Designing an antibody against ThiS

The target is the bacterial sulfur carrier protein ThiS: MEIDVNGERQTMVYPLTVAELLCELAIDPKTVIVERNMKILKREDHGAQSLAEGDVLEIIQMVSGG

The starting antibody Fv, numbered sequentially along each chain: VH: QVQLVQSGAEVKKPGSSVKVSCKASGGSINDYINSWVRQAPGQGLEWMGWIIDAYGLTNYAQKFQGRVIITADESSNTAYMELNSLKSEDTAVYYCAKQRLSGYYPPGGENSGPLNIWGQGTMVTVSS VL: DIVLTQTPLSLPVSLGDQASISCRSSQSVLDSNGNTLLHWYLQKPGQSPKLLIYKVSNRFSGVPDRFSGSGSGTDFTLKISRVEAEDLGVYFCSQSILFGPITFGAGTKLELK

The predicted pose of the binder on its target:
């Protein structure tokens, strides 16, 4: 299964949820905003559905203050 | 297709407040950034702030910090911009706009996309 | 804040002319990952602004290919290869940083001679 994460192709052996992917990448979910297929995904929904073939994820670091 | 419909024109006195609504259809307001821009008569565009309601985040232009409150109500699919302590200089057309979160190619960074869908605008006139 | 300076502020044309509009930023609009956060909008008389070009050179859906954007660093250009009546109005460049202020150029009015 292949998805795009921040414009880079990622190959997955198993279908992961967004929450599981963030864990795999060692990303604290409290530090990011996730967009799946051009829609902002609420943090509470990160675990709701497995990623699918061809999904496009954008994982955006929340930066406090200028 | 997301569409944004704003509340009607308002006439206000100096020192009062205005609250402009922006109702979305064709998509949830939680799916995107709701951004607010104003345009004084015969002038250019001036960004006021945005809300990412899905994450409870707001960002305000320094000029409006302390006077502007941007909120969203998921149940009515409506965003709001409230501007307090109105002055005659606040006379303008106020726009809401859908802003894409993902503006990336290539990925990464702390950027956002353009304002790709705009409401029709709300004229606010502040006069004594 | 990033200041965007557009030139010219008024651009009189005849229909069918090529038009070129410049936008210069006071500092880089390139993020740490190589994204260039420079966009172009058209506001026709009596209408809301509409997106034309995003991230320097990408035409938004439905925008005719007579519109092209280019540039790098701090210097950006919007070109219209053959001006049509529907192209008249005010063009704005803009930059976007998610957690910084969004800014606009002052606008360029494309108008008939």
């Amino acid at each position: 299964m292949e998805i795009d994460v921040n414009g880079e192709r990622q190959t997955m052996v198993y279908p992961l949820t967004v929450a599981e992917l963030l864990c795999e990448l060692a990303i604290d979910p409290k530090t990011v905003i996730v967009e799946r297929n051009m829609k902002i995904l609420k943090r509470e929904d990160h675990g709701a559905q497995s990623l699918a073939e061809g999904d496009v994820l954008e994982i955006i670091q929340m930066v406090s203050g200028g | 297709q997301v569409q944004l419909v704003q509340s009607g024109a308002e006439v206000k006195k100096p020192g009062s407040s205005v609250k402009v609504s922006c109702k979305a259809s064709g998509g949830s307001i939680n799916d995107y950034i709701n951004s607010w821009v104003r345009q004084a008569p015969g002038q250019g565009l001036e960004w006021m702030g945005w809300i990412i309601d899905a994450y409870g985040l707001t960002n305000y232009a320094q000029k409006f910090q302390g006077r502007v409150i941007i909120t969203a109500d998921e149940s009515s699919n409506t965003a709001y911009m409230e501007l307090n302590s109105l002055k005659s200089e606040d006379t303008a057309v106020y726009y809401c706009a859908k802003q894409r979160l993902s503006g990336y190619y290539p990925p990464g960074g702390e950027n956002s996309g353009p304002l790709n869908i705009w409401g029709q605008g709300t004229m606010v006139t502040v006069s004594s | 804040d990033i200041v965007l300076t557009q030139t010219p502020l008024s651009l009189p044309v005849s229909l069918g002319d090529q038009a070129s509009i410049s936008c210069r930023s006071s500092q880089s609009v390139l993020d740490s990952n190589g994204n260039t956060l420079l966009h172009w909008y058209l506001q026709k008389p009596g209408q809301s602004p509409k997106l034309l070009i995003y991230k320097v050179s990408n035409r938004f859906s439905g925008v005719p290919d007579r519109f092209s954007g280019s540039g790098s660093g701090t210097d950006f250009t919007l070109k219209i290869s053959r001006v049509e009546a529907e192209d008249l109005g005010v063009y704005f460049c803009s930059q976007s940083i998610l957690f910084g202020p969004i800014t606009f150029g002052a606008g360029t009015k494309l108008e008939l001679k």

Every structure and binding verdict here is a prediction from a modeled interface, not a measurement.

1. Q: Is the mutant with heavy P107K, heavy G109R and light F99R a weaker or stronger partner for ThiS? A: Weaker, the prediction says. In the baseline, the best design so far, light Phe99 rests against target Met62 and Val63, while heavy Pro107 and Gly109 only graze the target. The mutant has no reliable modeled placement. Putting a charge against two hydrophobic side chains may be costly, but the three substitutions cannot be judged separately.

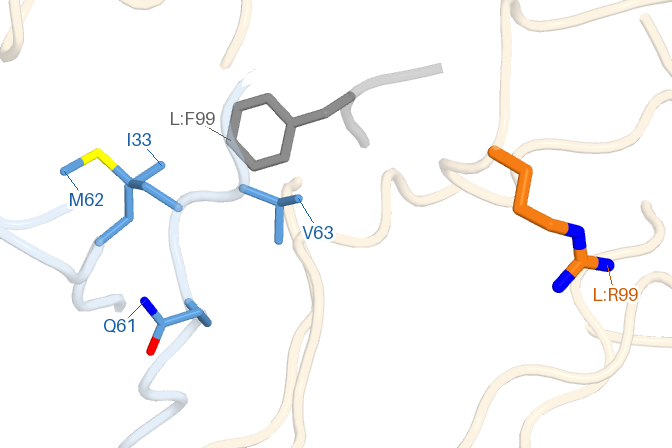
Light F99R, laid onto the baseline pose near target Ile33, Gln61, Met62 and Val63, with the old side chain gray, the new one orange and the target blue. In every panel, a dashed line is a polar contact in that particular model; the text goes by what most predictions agree on, which may be fewer bonds.

2. Q: Do heavy D31G and light F99Y leave predicted binding increased, decreased or unchanged? A: Greatly decreased. Heavy Asp31 lies against target Lys39 and forms a backbone-to-backbone hydrogen bond with target Ile40. Glycine could loosen that backbone, while light Tyr99 brings a polar hydroxyl to a hydrophobic contact. The mutant cannot be placed with confidence, so both explanations are tentative.

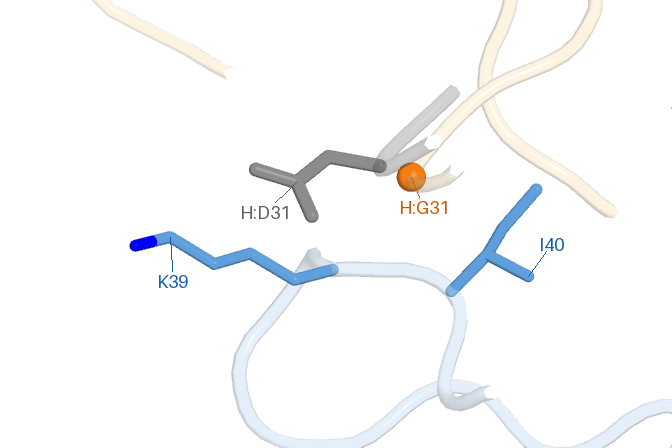
Heavy D31G, laid onto the baseline pose beside target Lys39 and Ile40.

3. Q: Should light N33Y be avoided? A: Not necessarily; it is predicted to be neutral here. Neither asparagine nor tyrosine at this CDR-L1 position keeps a steady hold on the target, so the larger ring seems to have nothing to work with. The baseline stays.

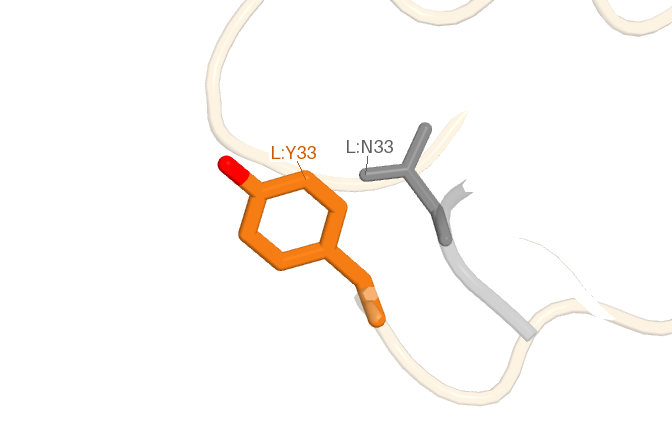
Light N33Y, with no target residue close enough to draw.

4. Q: Does heavy L101Y make a weaker or stronger partner? A: Much weaker, by prediction. Heavy Leu101 in CDR-H3 nestles among target Ile33, Glu35, Ile40 and Ile60, where three isoleucines make a natural setting for an aliphatic side chain. With tyrosine, no dependable complex emerges. Its long, rigid ring and hydroxyl probably do not fit the space that leucine fills.

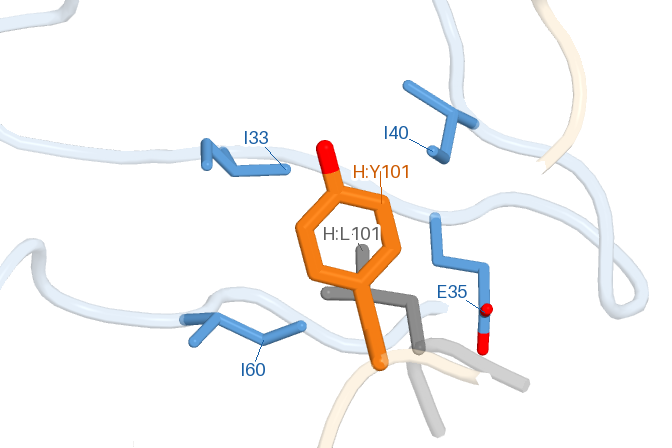
Heavy L101Y among target Ile33, Glu35, Ile40 and Ile60.

5. Q: Is binding increased, decreased or unchanged by heavy Y104G with light N33Y? A: About unchanged in the model, and neither is kept. Removing the heavy Tyr104 ring gives up its contact with target Ile60, and light Tyr33 again finds no lasting partner. Light Phe99 gains a contact with target Ile33, which may offset the loss.

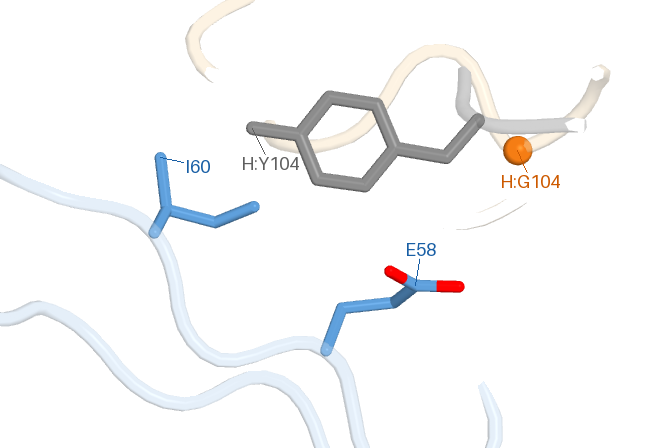
Heavy Y104G near target Glu58 and Ile60.

6. Q: Should the combination of heavy Y32F, I33L and G109K be avoided? A: Yes, predicted binding drops. Heavy positions 32 and 33 in CDR-H1 only brush target Ile40, both before and after. In CDR-H3, heavy position 109 trades a faint touch on target Ile60 for one on Val63. These marginal contacts do not explain the decline.

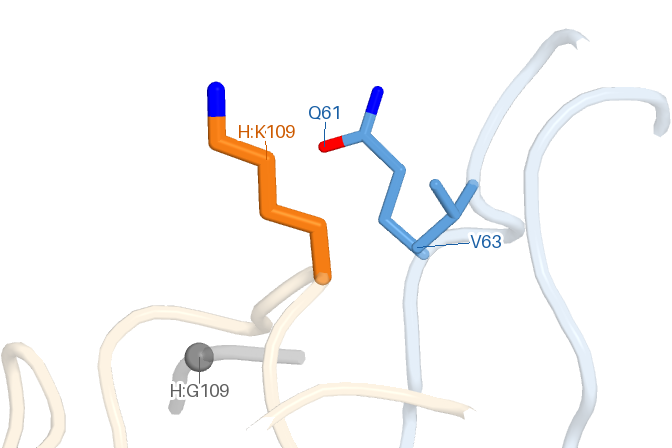
Heavy G109K near target Gln61 and Val63, with the old binder laid onto the new pose.

7. Q: Is the heavy E110Y mutant a weaker or stronger partner? A: Weaker, it appears from the model. Heavy Glu110 in CDR-H3 leans on target Val63, whereas tyrosine lies against target Ile60 instead. A ring on an isoleucine sounds favorable, but the new contact may not repay the loss of the old one.

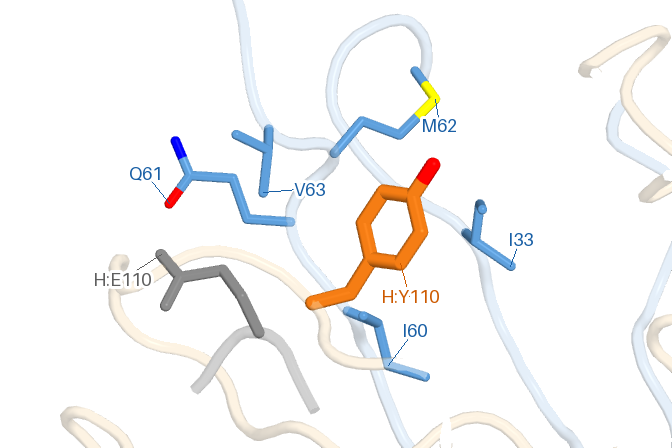
Heavy E110Y with target Ile33, Ile60, Gln61, Met62 and Val63.

8. Q: Do heavy A54Y, S102Y and P107N increase binding, decrease it or leave it unchanged? A: They decrease predicted binding. Heavy Ala54 sits against target Lys42, and heavy Ser102 hydrogen-bonds to target Glu35 while touching Glu58. Heavy Pro107 only skims the surface. Replacing two small interface residues with tyrosines could crowd the site, but the mutant's placement is uncertain and no single substitution can be blamed.

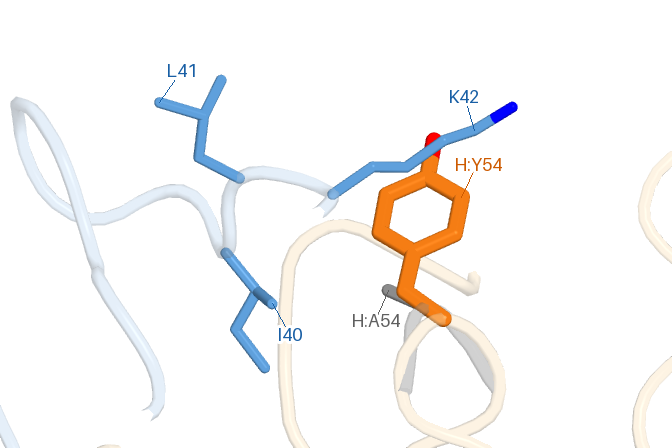
Heavy A54Y beside target Ile40, Leu41 and Lys42.

9. Q: Is heavy N30D one to avoid? A: Not necessarily; its computed effect is neutral. Aspartate preserves this CDR-H1 position's contact with target Lys42 and adds a salt bridge to it. That lysine already pairs with heavy Glu74 in the baseline, and a second charge may gain little over staying in water. Heavy Asn30 remains.

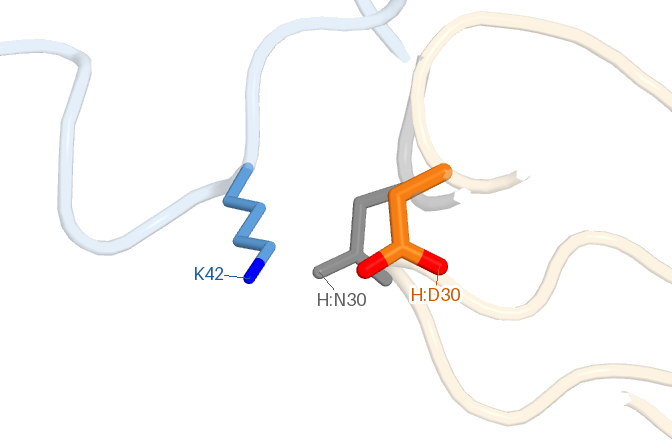
Heavy N30D next to target Lys42.

10. Q: Does heavy E110Q give a weaker or stronger partner? A: A weaker one is predicted. Glutamine is nearly the size of glutamate but uncharged, and it loses the contact with target Val63 without settling elsewhere. Since tyrosine also does worse here, the negative charge may help position the loop, although no salt bridge to the target accounts for this.

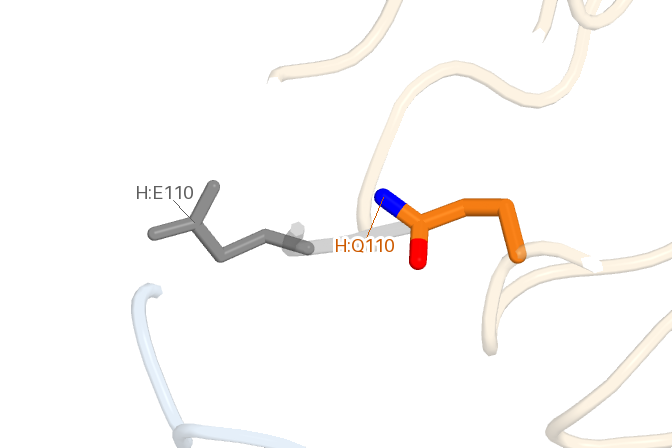
Heavy E110Q, with the old binder laid onto the new pose and no target residue within drawing range.

11. Q: Is binding increased, decreased or unchanged with heavy P114G? A: Increased, according to the model, and this mutant becomes the baseline. Neither residue at this CDR-H3 position holds on to the target, but heavy Tyr104 gains a contact with target Gly7. The benefit is probably indirect: removing proline's backbone constraint may let the loop settle differently.

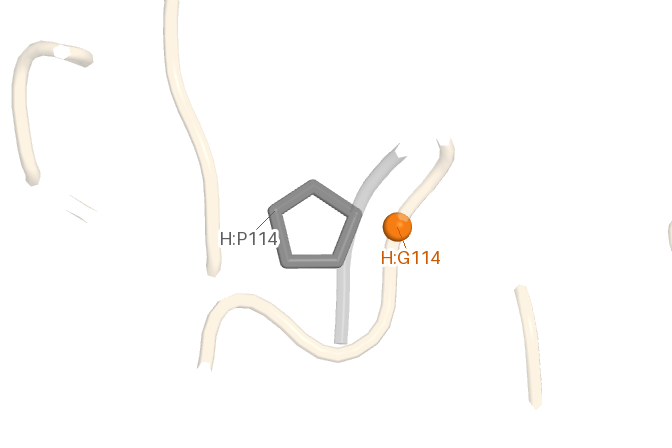
Heavy P114G, with no target residue near enough to show.

12. Q: Should heavy Y105R with heavy G114L be avoided? A: Not necessarily; the pair is predicted to be neutral, and the baseline stands. Heavy Tyr105 rests on target Val56, whereas arginine only grazes target Glu58. Heavy Arg100 loses its salt bridge to target Glu35, and heavy Tyr104 leaves target Gly7. In apparent compensation, heavy Ser102 hydrogen-bonds to target Glu35 and light Phe99 reaches target Ile60. Heavy Leu114 makes no steady contact, and its apparent tolerance hints that losing proline matters more than having glycine.

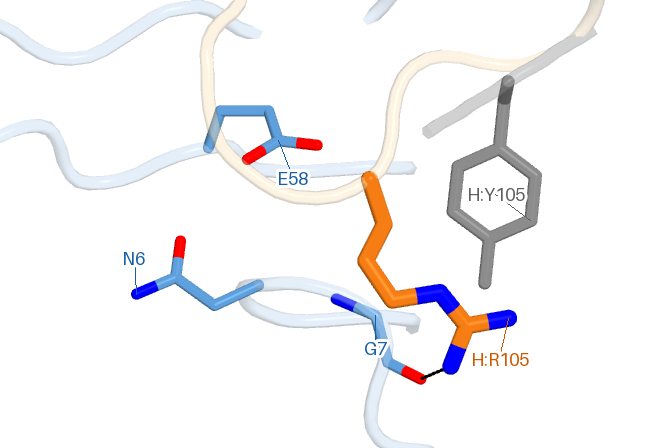
Heavy Y105R near target Asn6, Gly7 and Glu58, with the old binder laid onto the new pose.

13. Q: Is the mutant with heavy Y104S, light L30V and light G100Q a weaker or stronger partner? A: Stronger, by prediction, and all three enter the baseline. Heavy Ser104 gives up target Gly7 but retains the contact with target Asn6 and the backbone hydrogen bond to Glu58, adding a side-chain hydrogen bond to that glutamate. Neither substituted light position engages the target, yet light Asn33 now meets target Asn6 and bonds to the backbone of target Ile59. A short hydroxyl side chain may suit this polar patch, though its share of the gain is not isolated.

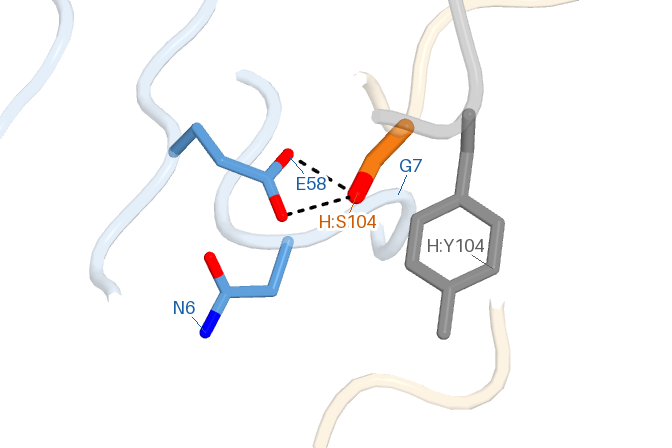
Heavy Y104S with target Asn6, Gly7 and Glu58.

14. Q: Do heavy N34Y and light N33Y leave binding increased, decreased or unchanged? A: Increased in the model, so both are carried forward. Light Asn33 hydrogen-bonds to target Asn6, Glu58 and the Ile59 backbone; tyrosine instead lies on target Ile60 and bonds to the Gln61 backbone. Heavy Leu101 also gains a backbone hydrogen bond to target Glu35. Light N33Y is neutral in mutant 3, so it may help only once its loop is within reach of the target. Heavy position 34 has no steady target contact either way, but could contribute indirectly.

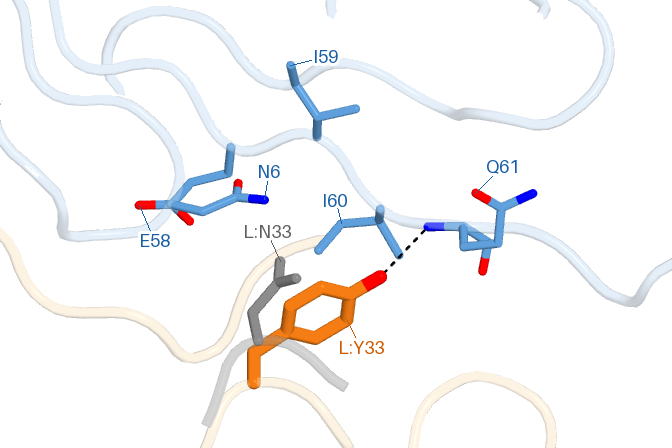
Light N33Y near target Asn6, Glu58, Ile59, Ile60 and Gln61.

15. Q: Should light I97L be avoided? A: Not necessarily; expected binding is about the same. This CDR-L3 substitution exchanges hydrophobic side chains of equal size, neither of which makes lasting contact with the target. The baseline keeps its isoleucine.

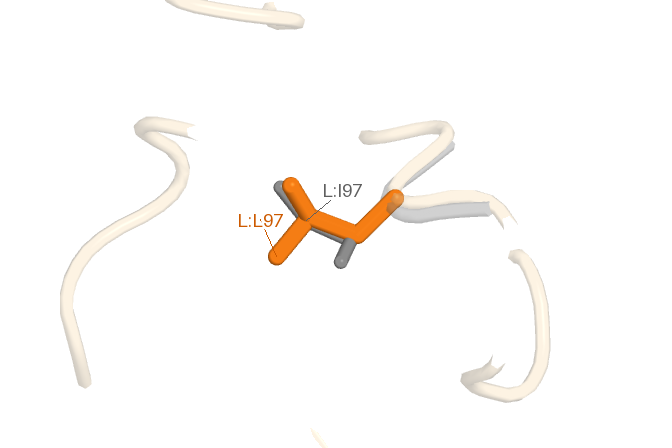
Light I97L, with no target residue close enough to appear.

16. Q: Do heavy Y55F and S102G make a weaker or stronger partner? A: Weaker, the model suggests. Heavy Phe55 in CDR-H2 preserves most of the tyrosine's packing, but without the hydroxyl it loses hydrogen bonds to target His46 and the backbones of target Val34 and Leu41. Nearby, heavy Ala54 parts from target Lys42 and heavy Leu57 from target Ile33. Heavy Gly102 exchanges serine's hold on target Glu58 for a backbone bond to Glu35, while heavy Arg100 gains a salt bridge to target Glu58. The missing tyrosine hydroxyl is a plausible cause, but the serine may matter too.

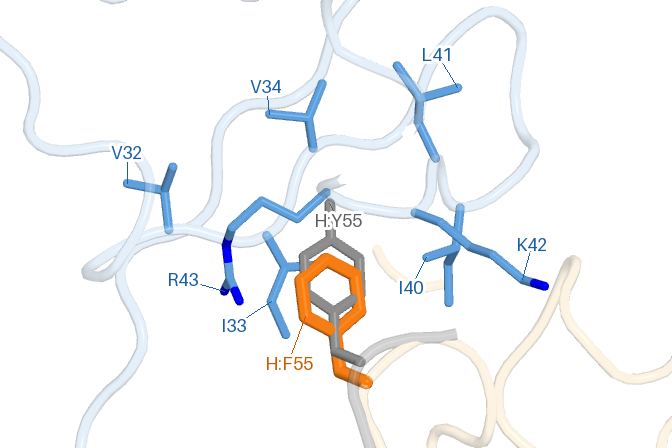
Heavy Y55F among target Ile33, Val34, Ile40, Leu41, Lys42 and Arg43.

17. Q: Is binding increased, decreased or unchanged by heavy A54P? A: Sharply decreased, by prediction. Heavy Ala54 touches target Lys42 and directly precedes the extensively engaged heavy Tyr55. Proline restricts the backbone and removes its amide hydrogen, which could distort CDR-H2, although there is no trustworthy pose to confirm it.

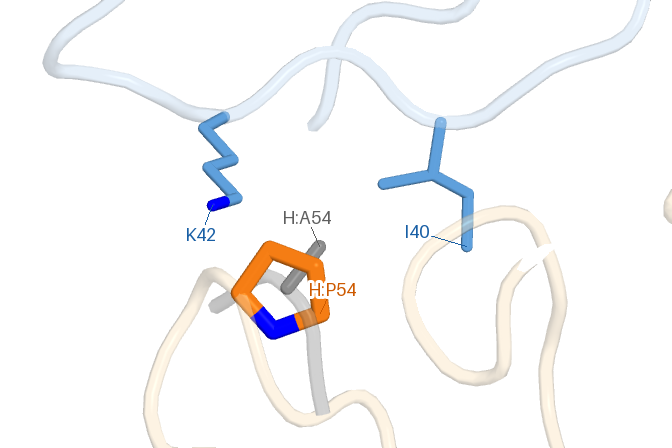
Heavy A54P beside target Ile40 and Lys42.

The best design overall is mutant 14, carrying heavy N34Y, Y104S and P114G with light L30V, N33Y and G100Q. Its interface is modeled with confidence, and it is predicted to bind far better than the start.

Its sequence: VH: QVQLVQSGAEVKKPGSSVKVSCKASGGSINDYIYSWVRQAPGQGLEWMGWIIDAYGLTNYAQKFQGRVIITADESSNTAYMELNSLKSEDTAVYYCAKQRLSGSYPPGGENSGGLNIWGQGTMVTVSS VL: DIVLTQTPLSLPVSLGDQASISCRSSQSVVDSYGNTLLHWYLQKPGQSPKLLIYKVSNRFSGVPDRFSGSGSGTDFTLKISRVEAEDLGVYFCSQSILFQPITFGAGTKLELK

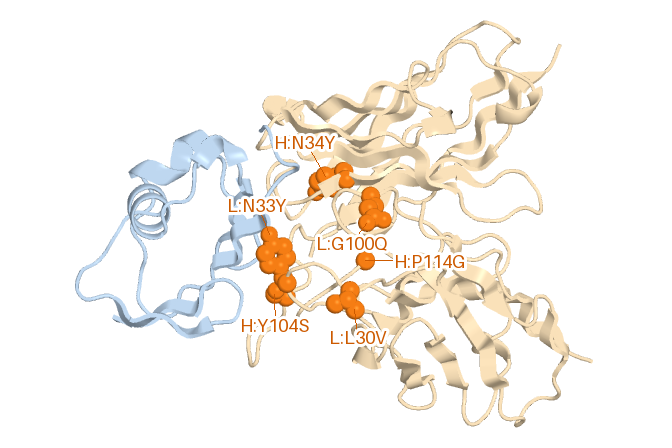
The whole final complex, with the target pale blue, the binder pale orange and side chains that differ from the start as orange spheres.

What does ThiS want from a binder? On its hydrophobic surface, the predictions favor well-fitted nonpolar groups: heavy Leu101 against target Ile33 and Ile60, heavy Leu57 on target Ile33, and light Phe99 on target Met62 and Val63. Light Tyr33 adds a ring on target Ile60 and a hydrogen bond to the neighboring backbone.

Around target Lys39 to Arg43, they favor heavy Tyr55 with both ring and hydroxyl, a small alanine at heavy 54, backbone pairing through heavy Asp31, and acidic heavy Glu74 opposite target Lys42. The target's own acids take polar partners: heavy Arg100 for Glu35, and heavy Ser102 and Ser104 for Glu58. Elsewhere in CDR-H3, keeping heavy Glu110 and replacing heavy Pro114 are favored.

The predictions argue most clearly against tyrosine at heavy 101 and proline at heavy 54. With less certainty, because the substitutions come in groups, they discourage more polar residues at light 99, glycine at heavy 31, bulky rings at heavy 54 and 102, and positive charge at heavy 109.